User: The target is the tRNA-binding domain of methionine--tRNA ligase from Haloquadratum walsbyi: EFEELDLRVAEIIETEPIEDADKLARIVVDLGIEQRQLVAGIRQLHDLDDLIGETVVIVANLEKAEIFGVESNGMLLAAGADADLLTTREDADPGTSIQ

The starting antibody Fv, numbered sequentially along each chain, is: VH: EVQLVESGGGLVQPGGSLRLSCAASGFTFSDYEMNWVRQAPGKGLEWVGEILPKKHGGTTHYAESVKGRFTISRDDSKNSLYLQMNSLKTEDTAVYYCARQGLRETYDDDDYTSLDPWGQGTTVTVSS VL: DIVMTQTPLSLSVTPGQPASISCKSSQSLLHIALLRPLNWVLQKPGQSPQRLIYEVSNRDSGVPDRFSGSGSGTDFTLKISRVEAEDVGVYYCMQGLDHPTFGQGTKLEIK

Here is the predicted structure of the unmutated complex.
């Protein structure tokens, strides 16, 4: 099961509230050799500007989806009701595989 | 026991105002996002609006049908949620429920995206 | 808003027979921390709504195991393996990805 998910370290490089949504944001992450856009429900739980530059973990092998007209190609991992973002202790390089 | 009890419903003429209250007990009210949901006679459930905990900015959001006319507030010291309804229309006639949005917990009764519990509801009738 | 569409809107079922209710969302519901923000709410006659199933498939406390939820993305299903008289009421799917929105409801009746 774990081996079927492609978990990758990424760096948040862009955030933007999604127009017409209350709680959703567009997040662009750097995976080293590519950038990915995803939609996340963290807008009211985090200051979006403060997330830029943060190391996070994403699921990189999900089917693309469209939410409020915004393409989402990945899933940001978080813990608990406050959406505490999963990260690496030493800011692993973007694209690093999680094992 | 976690409980929500709505009050303040009644008969009001179009253009009038009414204030609903929701008294909460059995949980730490200030930690939770709260919602108002209504149900017109013989119809389904319709989300009215929400208010986030103050630690998340205390932000409110409203259904388009009530935006500008309804205001949600909370008083954490009184464990109370309020809905101020102004410029009431006949289509606002409904039973109004308050509902707690869950926190993510290690146990299965709290969930970030669901509504539990719901109150018993209070009836608002807007009629000439 | 995320539109939730239920089918059928009404079911009349002989006791002991299965029932199935479909819920489709206008947008994908799979986007934070593997959270699956699709919920089922039951409103029994004369009562307020109550949570039945959360996160697609988790039964609330006290819900019999004849109720099961499944689905992903935009397509979700509630099944009752053997309908009993106490199951009468209106079933709503509800999403919590952004702000809550509800399906139209499915009224379950006993023949």
């Amino acid at each position: 099961e774990f081996e079927e998910l492609d978990l990758r370290v990424a760096e948040i490089i862009e955030t933007e509230p999604i127009e017409d949504a209350d709680k959703l944001a567009r997040i662009v992450v750097d995976l080293g050799i590519e950038q990915r856009q995803l939609v996340a429900g963290i807008r009211q739980l985090h200051d979006l500007d403060d997330l830029i530059g943060e190391t996070v973990v994403i699921v990189a092998n999900l089917e693309k989806a469209e939410i409020f007209g915004v393409e989402s190609n990945g899933m940001l991992l978080a813990a608990g009701a406050d959406a505490d973002l999963l990260t690496t202790r030493e800011d692993a390089d973007p694209g690093t595989s999680i094992q | 026991e976690v409980q929500l009890v709505e009050s303040g419903g009644g008969l009001v003429q179009p253009g009038g105002s009414l204030r609903l209250s929701c008294a909460a007990s059995g949980f730490t009210f200030s930690d939770y996002e709260m919602n108002w949901v209504r149900q017109a006679p013989g119809k389904g459930l319709e989300w009215v609006g929400e208010i986030l905990p103050k630690k998340h900015g205390g932000t409110t959001h409203y259904a388009e049908s009530v935006k500008g006319r309804f205001t949600i507030s909370r008083d954490d010291s009184k464990n109370s949620l309020y809905l101020q309804m102004n410029s009431l229309k006949t289509e606002d006639t409904a039973v109004y429920y308050c509902a707690r949005q869950g926190l993510r917990e290690t146990y299965d009764d709290d969930d970030y995206t669901s509504l539990d519990p719901w109150g018993q509801g209070t009836t608002v009738t807007v009629s000439s | 808003d995320i539109v939730m569409t239920q089918t059928p809107l009404s079911l009349s079922v002989t006791p002991g027979q299965p029932a199935s209710i479909s819920c489709k969302s206008s947008q994908s519901l799979l986007h934070i921390a593997l959270l699956r923000p699709l919920n089922w709410v039951l409103q029994k006659p004369g009562q307020s709504p109550q949570r039945l199933i959360y996160e697609v498939s988790n039964r609330d406390s006290g819900v019999p195991d004849r109720f099961s939820g499944s689905g992903s993305g935009t397509d979700f299903t509630l099944k009752i393996s053997r309908v009993e008289a106490e199951d009468v009421g209106v079933y709503y799917c509800m999403q919590g990805l952004d702000h809550p929105t509800f399906g139209q409801g499915t009224k379950l009746e006993i023949k």

How does it sit?

Model: Heavy Glu33 and Glu50 form salt bridges with target Lys23, while heavy Lys55 and His56 engage target Asp82. The light chain rests against target Leu24, Phe68 and Met75. All structures and binding outcomes here are computed, not measured.

User: Neither heavy Asp109 nor Asp110 steadily touches the target. Is changing aspartate 109 to alanine and aspartate 110 to phenylalanine beneficial, detrimental or neutral?

Model: Beneficial, by prediction, so this becomes the parent sequence. Heavy Phe110 meets target Gly80, while heavy Ala109 makes no lasting contact. Added packing or reduced negative charge may help, but the mutations' effects cannot be separated.

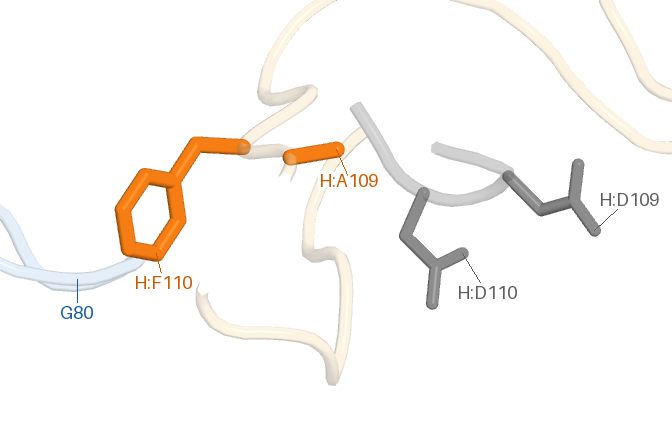
Heavy aspartate 109 to alanine and aspartate 110 to phenylalanine, with old side chains gray, new ones orange and target Gly80 blue. Here and below, any dashes link polar atoms that lie close in one sampled model; the text follows the consensus of the predictions, so the two can differ.

User: Heavy Asp108 and Asp111 also lack steady contacts. Does changing aspartate 108 to isoleucine and aspartate 111 to asparagine lose or gain affinity?

Model: It gains predicted affinity, and both mutations carry forward. The pose shifts, with heavy Ile108 against target Met75. Heavy Asn111 hydrogen-bonds to target Gln44 and, through its backbone, to target Lys23 and Gly41. Shedding two more charges may let CDR-H3 settle against the surface.

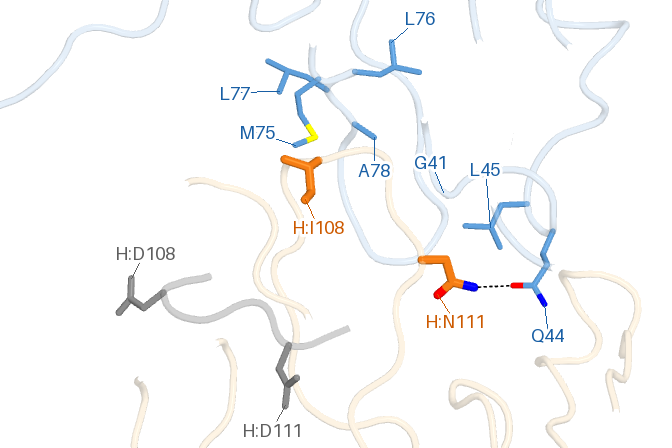
Heavy aspartate 108 to isoleucine and aspartate 111 to asparagine, with target Gly41, Gln44 and Met75.

User: Heavy Phe110 now nestles among target Leu24, Val39, Ala40, Gly41 and Met75. Does phenylalanine 110 to tyrosine enhance affinity?

Model: No, predicted affinity is diminished. Tyrosine keeps those contacts and hydrogen-bonds to the backbone of target Val39, but heavy Glu50 loses its salt bridge. Burying a hydroxyl in this greasy pocket may cost more than the new bond repays.

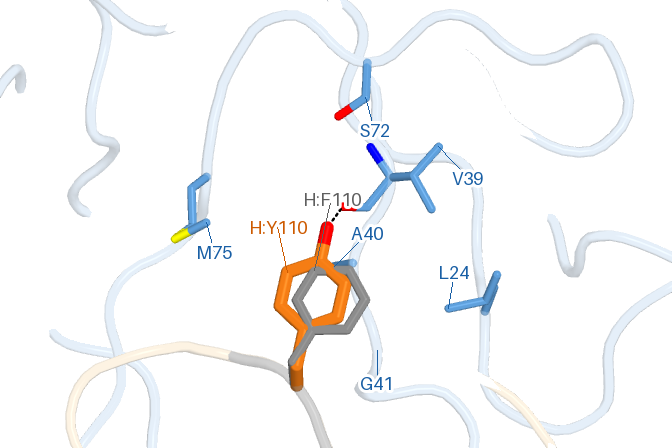
Heavy phenylalanine 110 to tyrosine, with target Leu24, Val39 and Met75.

User: Light Ser28 grazes target Ala65, Glu66 and Ile67, and light Leu35 grazes target Met75. Would serine 28 to tryptophan with leucine 35 to methionine loosen the hold?

Model: Yes, the modelled hold loosens. Both replacements remain peripheral, and two heavy-chain hydrogen bonds to target Gln44 disappear. The extra bulk apparently buys no useful packing.

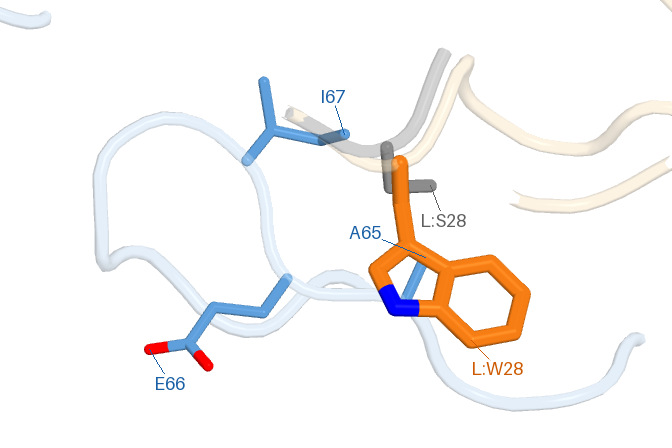
Light serine 28 to tryptophan, with target Ala65, Glu66 and Ile67.

User: Back in the pocket by target Leu24 and Val39, how would you label heavy phenylalanine 110 to methionine?

Model: Detrimental, in the prediction. Methionine retains only the contact with target Ala40, suggesting that a flexible hydrophobic chain fills the pocket less well than a flat ring.

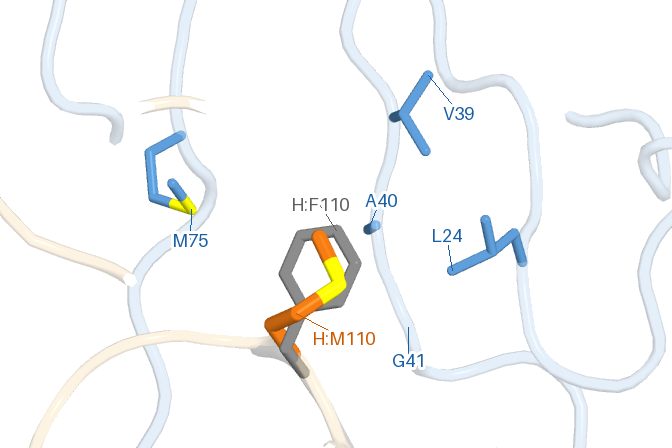
Heavy phenylalanine 110 to methionine, with target Leu24, Val39 and Ala40.

User: Heavy Lys55 pairs with target Asp82, and heavy Ile108 touches target Met75. Does affinity rise or fall with lysine 55 to arginine and isoleucine 108 to aspartate?

Model: Neither, as computed, so the parent sequence stays. Arginine preserves the salt bridge, and aspartate still lies against target Met75. Both positions seem tolerant, though opposing effects could cancel.

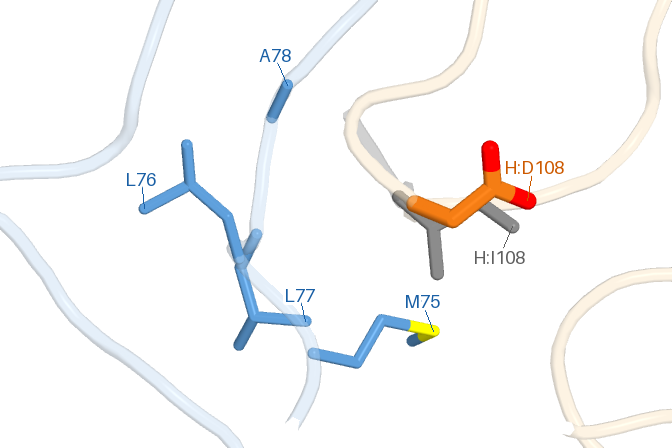
Heavy isoleucine 108 to aspartate, with target Met75 through Ala78.

User: Heavy Arg104 brushes target Ala81, while light Leu34 sits against target Val59, Leu62 and Met75. Does arginine 104 to glycine with leucine 34 to valine improve binding?

Model: No, predicted binding is much weaker. Glycine has no steady contact, valine only skims target Leu62 and Met75, and the pose shifts. Shorter hydrophobic reach or a floppier heavy loop could be responsible.

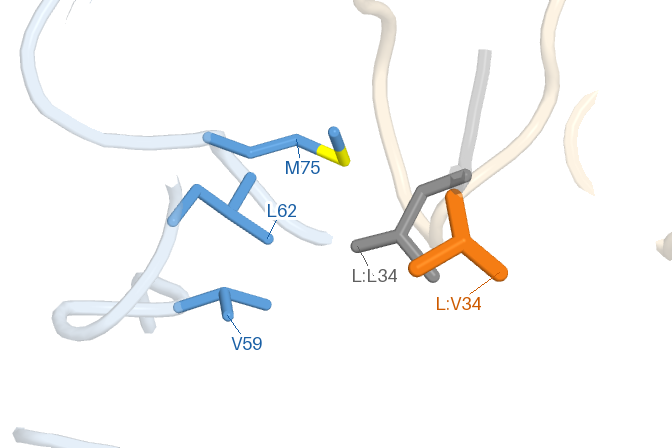
Light leucine 34 to valine, with target Val59, Leu62 and Met75.

User: Light His31 contacts target Leu62, Ser72 and Met75, hydrogen-bonding to that serine and the backbones of target Glu63 and Gly74. Would histidine 31 to asparagine weaken the grip?

Model: Yes, it is expected to weaken. Only the contact with target Leu62 survives. Asparagine is also polar, but probably lacks the ring's reach and shape for packing and bonding at once.

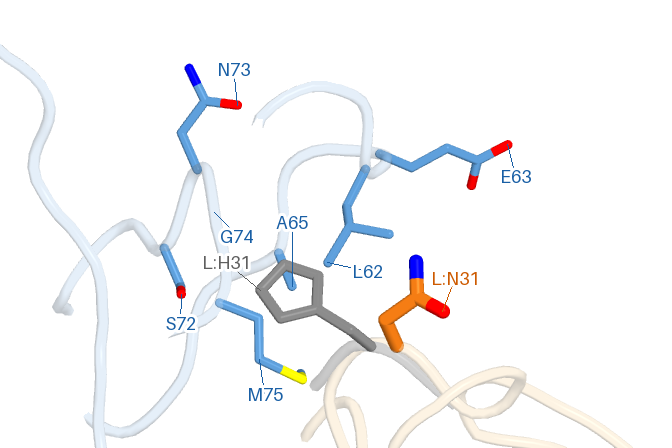
Light histidine 31 to asparagine, with target Leu62, Glu63, Ser72 and Met75.

User: Light Ile32 has no stable target contact in the parent sequence. Is isoleucine 32 to serine helpful, harmful or neutral?

Model: Slightly helpful, by prediction, and it carries forward. Serine lightly touches target Leu62 and Glu63. A small polar residue may suit this edge better than a hydrophobic one with nothing to cover.

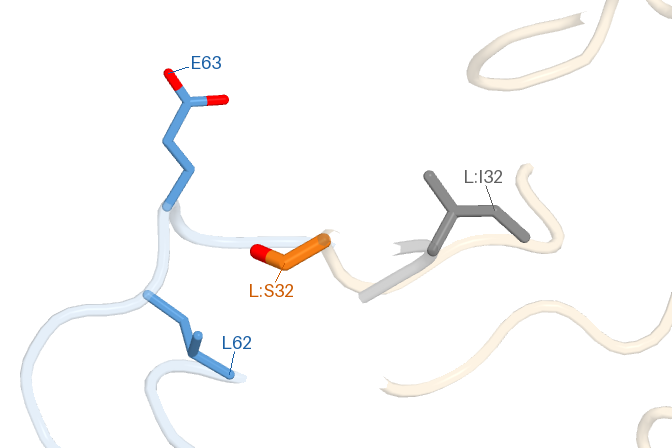
Light isoleucine 32 to serine, with target Leu62 and Glu63.

User: Heavy Gln101 has no regular target partner either. Does glutamine 101 to asparagine gain or lose affinity?

Model: It loses predicted affinity. Asparagine likewise finds no partner, while heavy Lys55 and His56 lose packing against target Asp82. The effect may be indirect, as direct contacts do not explain it.

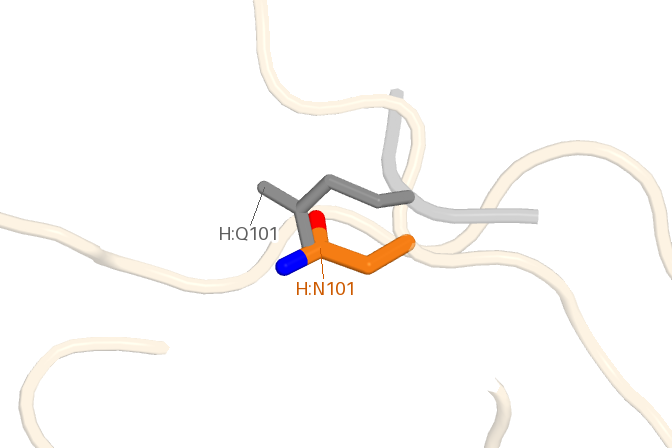
Heavy glutamine 101 to asparagine, with no target residue near enough to draw.

User: Heavy Arg104 skims target Ala81, and light Ser32 skims target Leu62 and Glu63. Is affinity enhanced by arginine 104 to valine with serine 32 to lysine?

Model: No, computed affinity drops sharply. Lysine forms a salt bridge with target Glu3, but valine makes no steady contact, and some heavy-chain contacts with target Asp82 and Gln44 vanish. Both mutants lacking heavy Arg104 fare badly, hinting that it supports the loop, although neither isolates it.

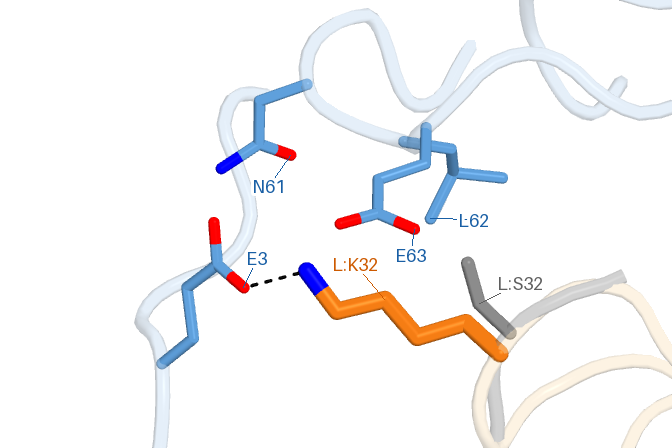
Light serine 32 to lysine, with target Glu3, Leu62 and Glu63.

User: Heavy Phe110 still covers target Leu24, Val39, Ala40 and Gly41. Would phenylalanine 110 to glutamine loosen the hold?

Model: Yes, it loosens in the model. Glutamine trades that packing for a hydrogen bond to the backbone of target Gly41, apparently a poor exchange in a nonpolar pocket.

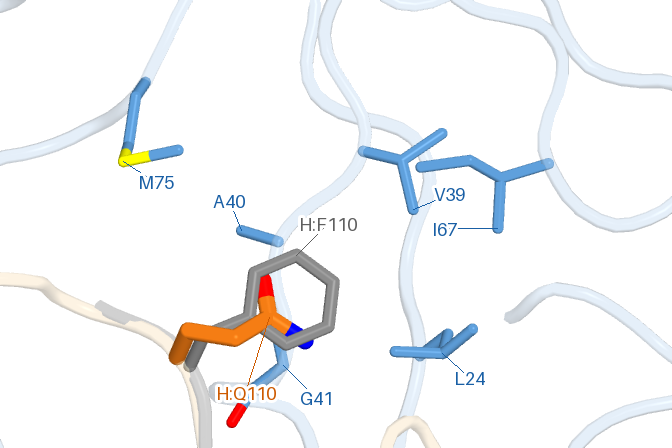
Heavy phenylalanine 110 to glutamine, with target Leu24, Val39 and Gly41.

User: Heavy Leu103 now lacks a consistent target contact. Which label fits leucine 103 to proline?

Model: Slightly beneficial, as predicted, making this mutant the parent sequence. The contacts are unchanged and offer no explanation, though proline might stiffen CDR-H3 in a useful shape.

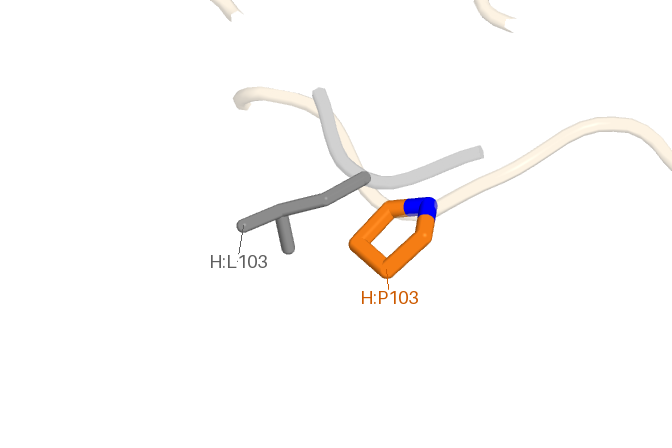
Heavy leucine 103 to proline, with no target residue near enough to draw.

User: Heavy Phe110 touches target Ile67 as well as Leu24, Val39, Ala40 and Gly41. Does phenylalanine 110 to serine raise or lower affinity?

Model: It greatly lowers predicted affinity. Serine scarcely reaches target Gly41, and neighboring heavy Ala109 loses its backbone bond to that residue. The pocket is probably left largely empty.

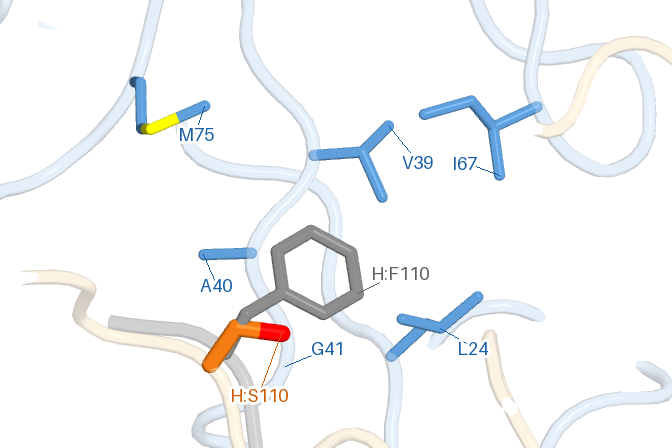
Heavy phenylalanine 110 to serine, with target Leu24, Gly41 and Ile67.

User: Heavy Thr106 rests on target Gly80 and shares a backbone hydrogen bond with it, while light Ser32 grazes target Leu62 and Glu63. Does threonine 106 to arginine with serine 32 to methionine strengthen binding?

Model: No, modelled binding is far weaker. Arginine keeps the backbone bond but loses the packing, methionine lies against target Leu62 and Glu63, and two hydrogen bonds to target Gln44 disappear. Either longer side chain could disturb the fit.

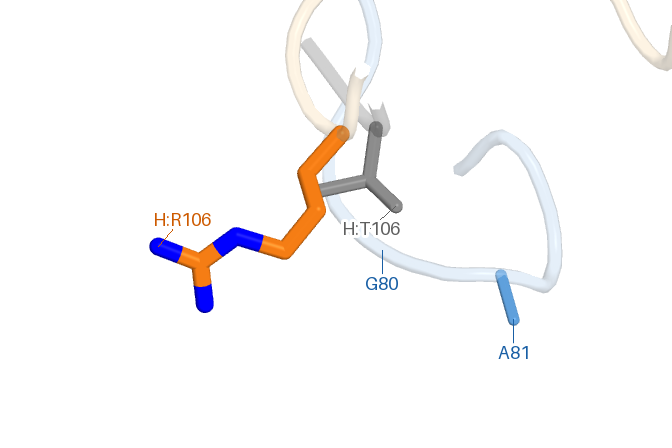
Heavy threonine 106 to arginine, with target Gly80 and Ala81.

User: Which design ranks best overall?

Model: The one with heavy Pro103, Ile108, Ala109, Phe110 and Asn111 plus light Ser32. It is predicted to bind far better than the start, with a confidently modelled interface.

Its sequence is: VH: EVQLVESGGGLVQPGGSLRLSCAASGFTFSDYEMNWVRQAPGKGLEWVGEILPKKHGGTTHYAESVKGRFTISRDDSKNSLYLQMNSLKTEDTAVYYCARQGPRETYIAFNYTSLDPWGQGTTVTVSS VL: DIVMTQTPLSLSVTPGQPASISCKSSQSLLHSALLRPLNWVLQKPGQSPQRLIYEVSNRDSGVPDRFSGSGSGTDFTLKISRVEAEDVGVYYCMQGLDHPTFGQGTKLEIK

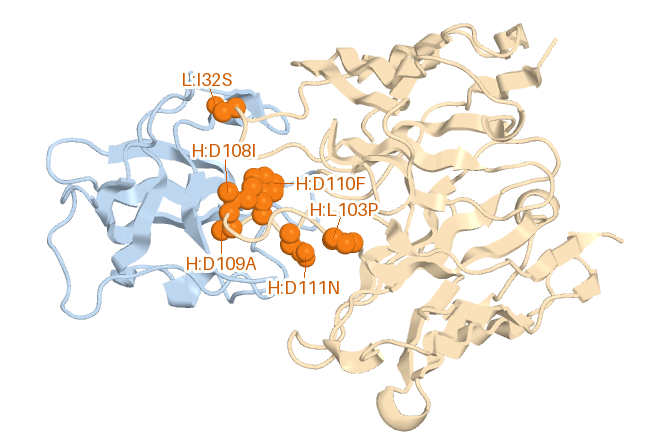
The final complex, with the target pale blue, the binder pale orange and side chains differing from the start as orange spheres.

User: What does this target want from a binder?

Model: The predictions favor a CDR-H3 without a run of aspartates, lying close enough to hydrogen-bond with the backbone of target Gly41, Leu76, Ala78 and Gly80. Heavy position 110 prefers a nonpolar aromatic ring, with phenylalanine outranking tyrosine, methionine, glutamine and especially serine. Around it, heavy Asn111 bonds to target Gln44, acidic heavy Glu50 pairs with target Lys23, and a basic residue at heavy 55 meets target Asp82.

On the light chain, they favor the polar ring of His31 and probably the hydrophobic reach of Leu34 against target Leu62 and Met75. Light Ser32 and heavy Pro103 add small predicted gains.

They argue against shortening heavy Gln101 and, less certainly because the mutations come in pairs, against replacing heavy Arg104 or adding bulk at heavy 106, light 28 or light 32. Above all, they favor keeping snug packing over trading it for an extra hydrogen bond.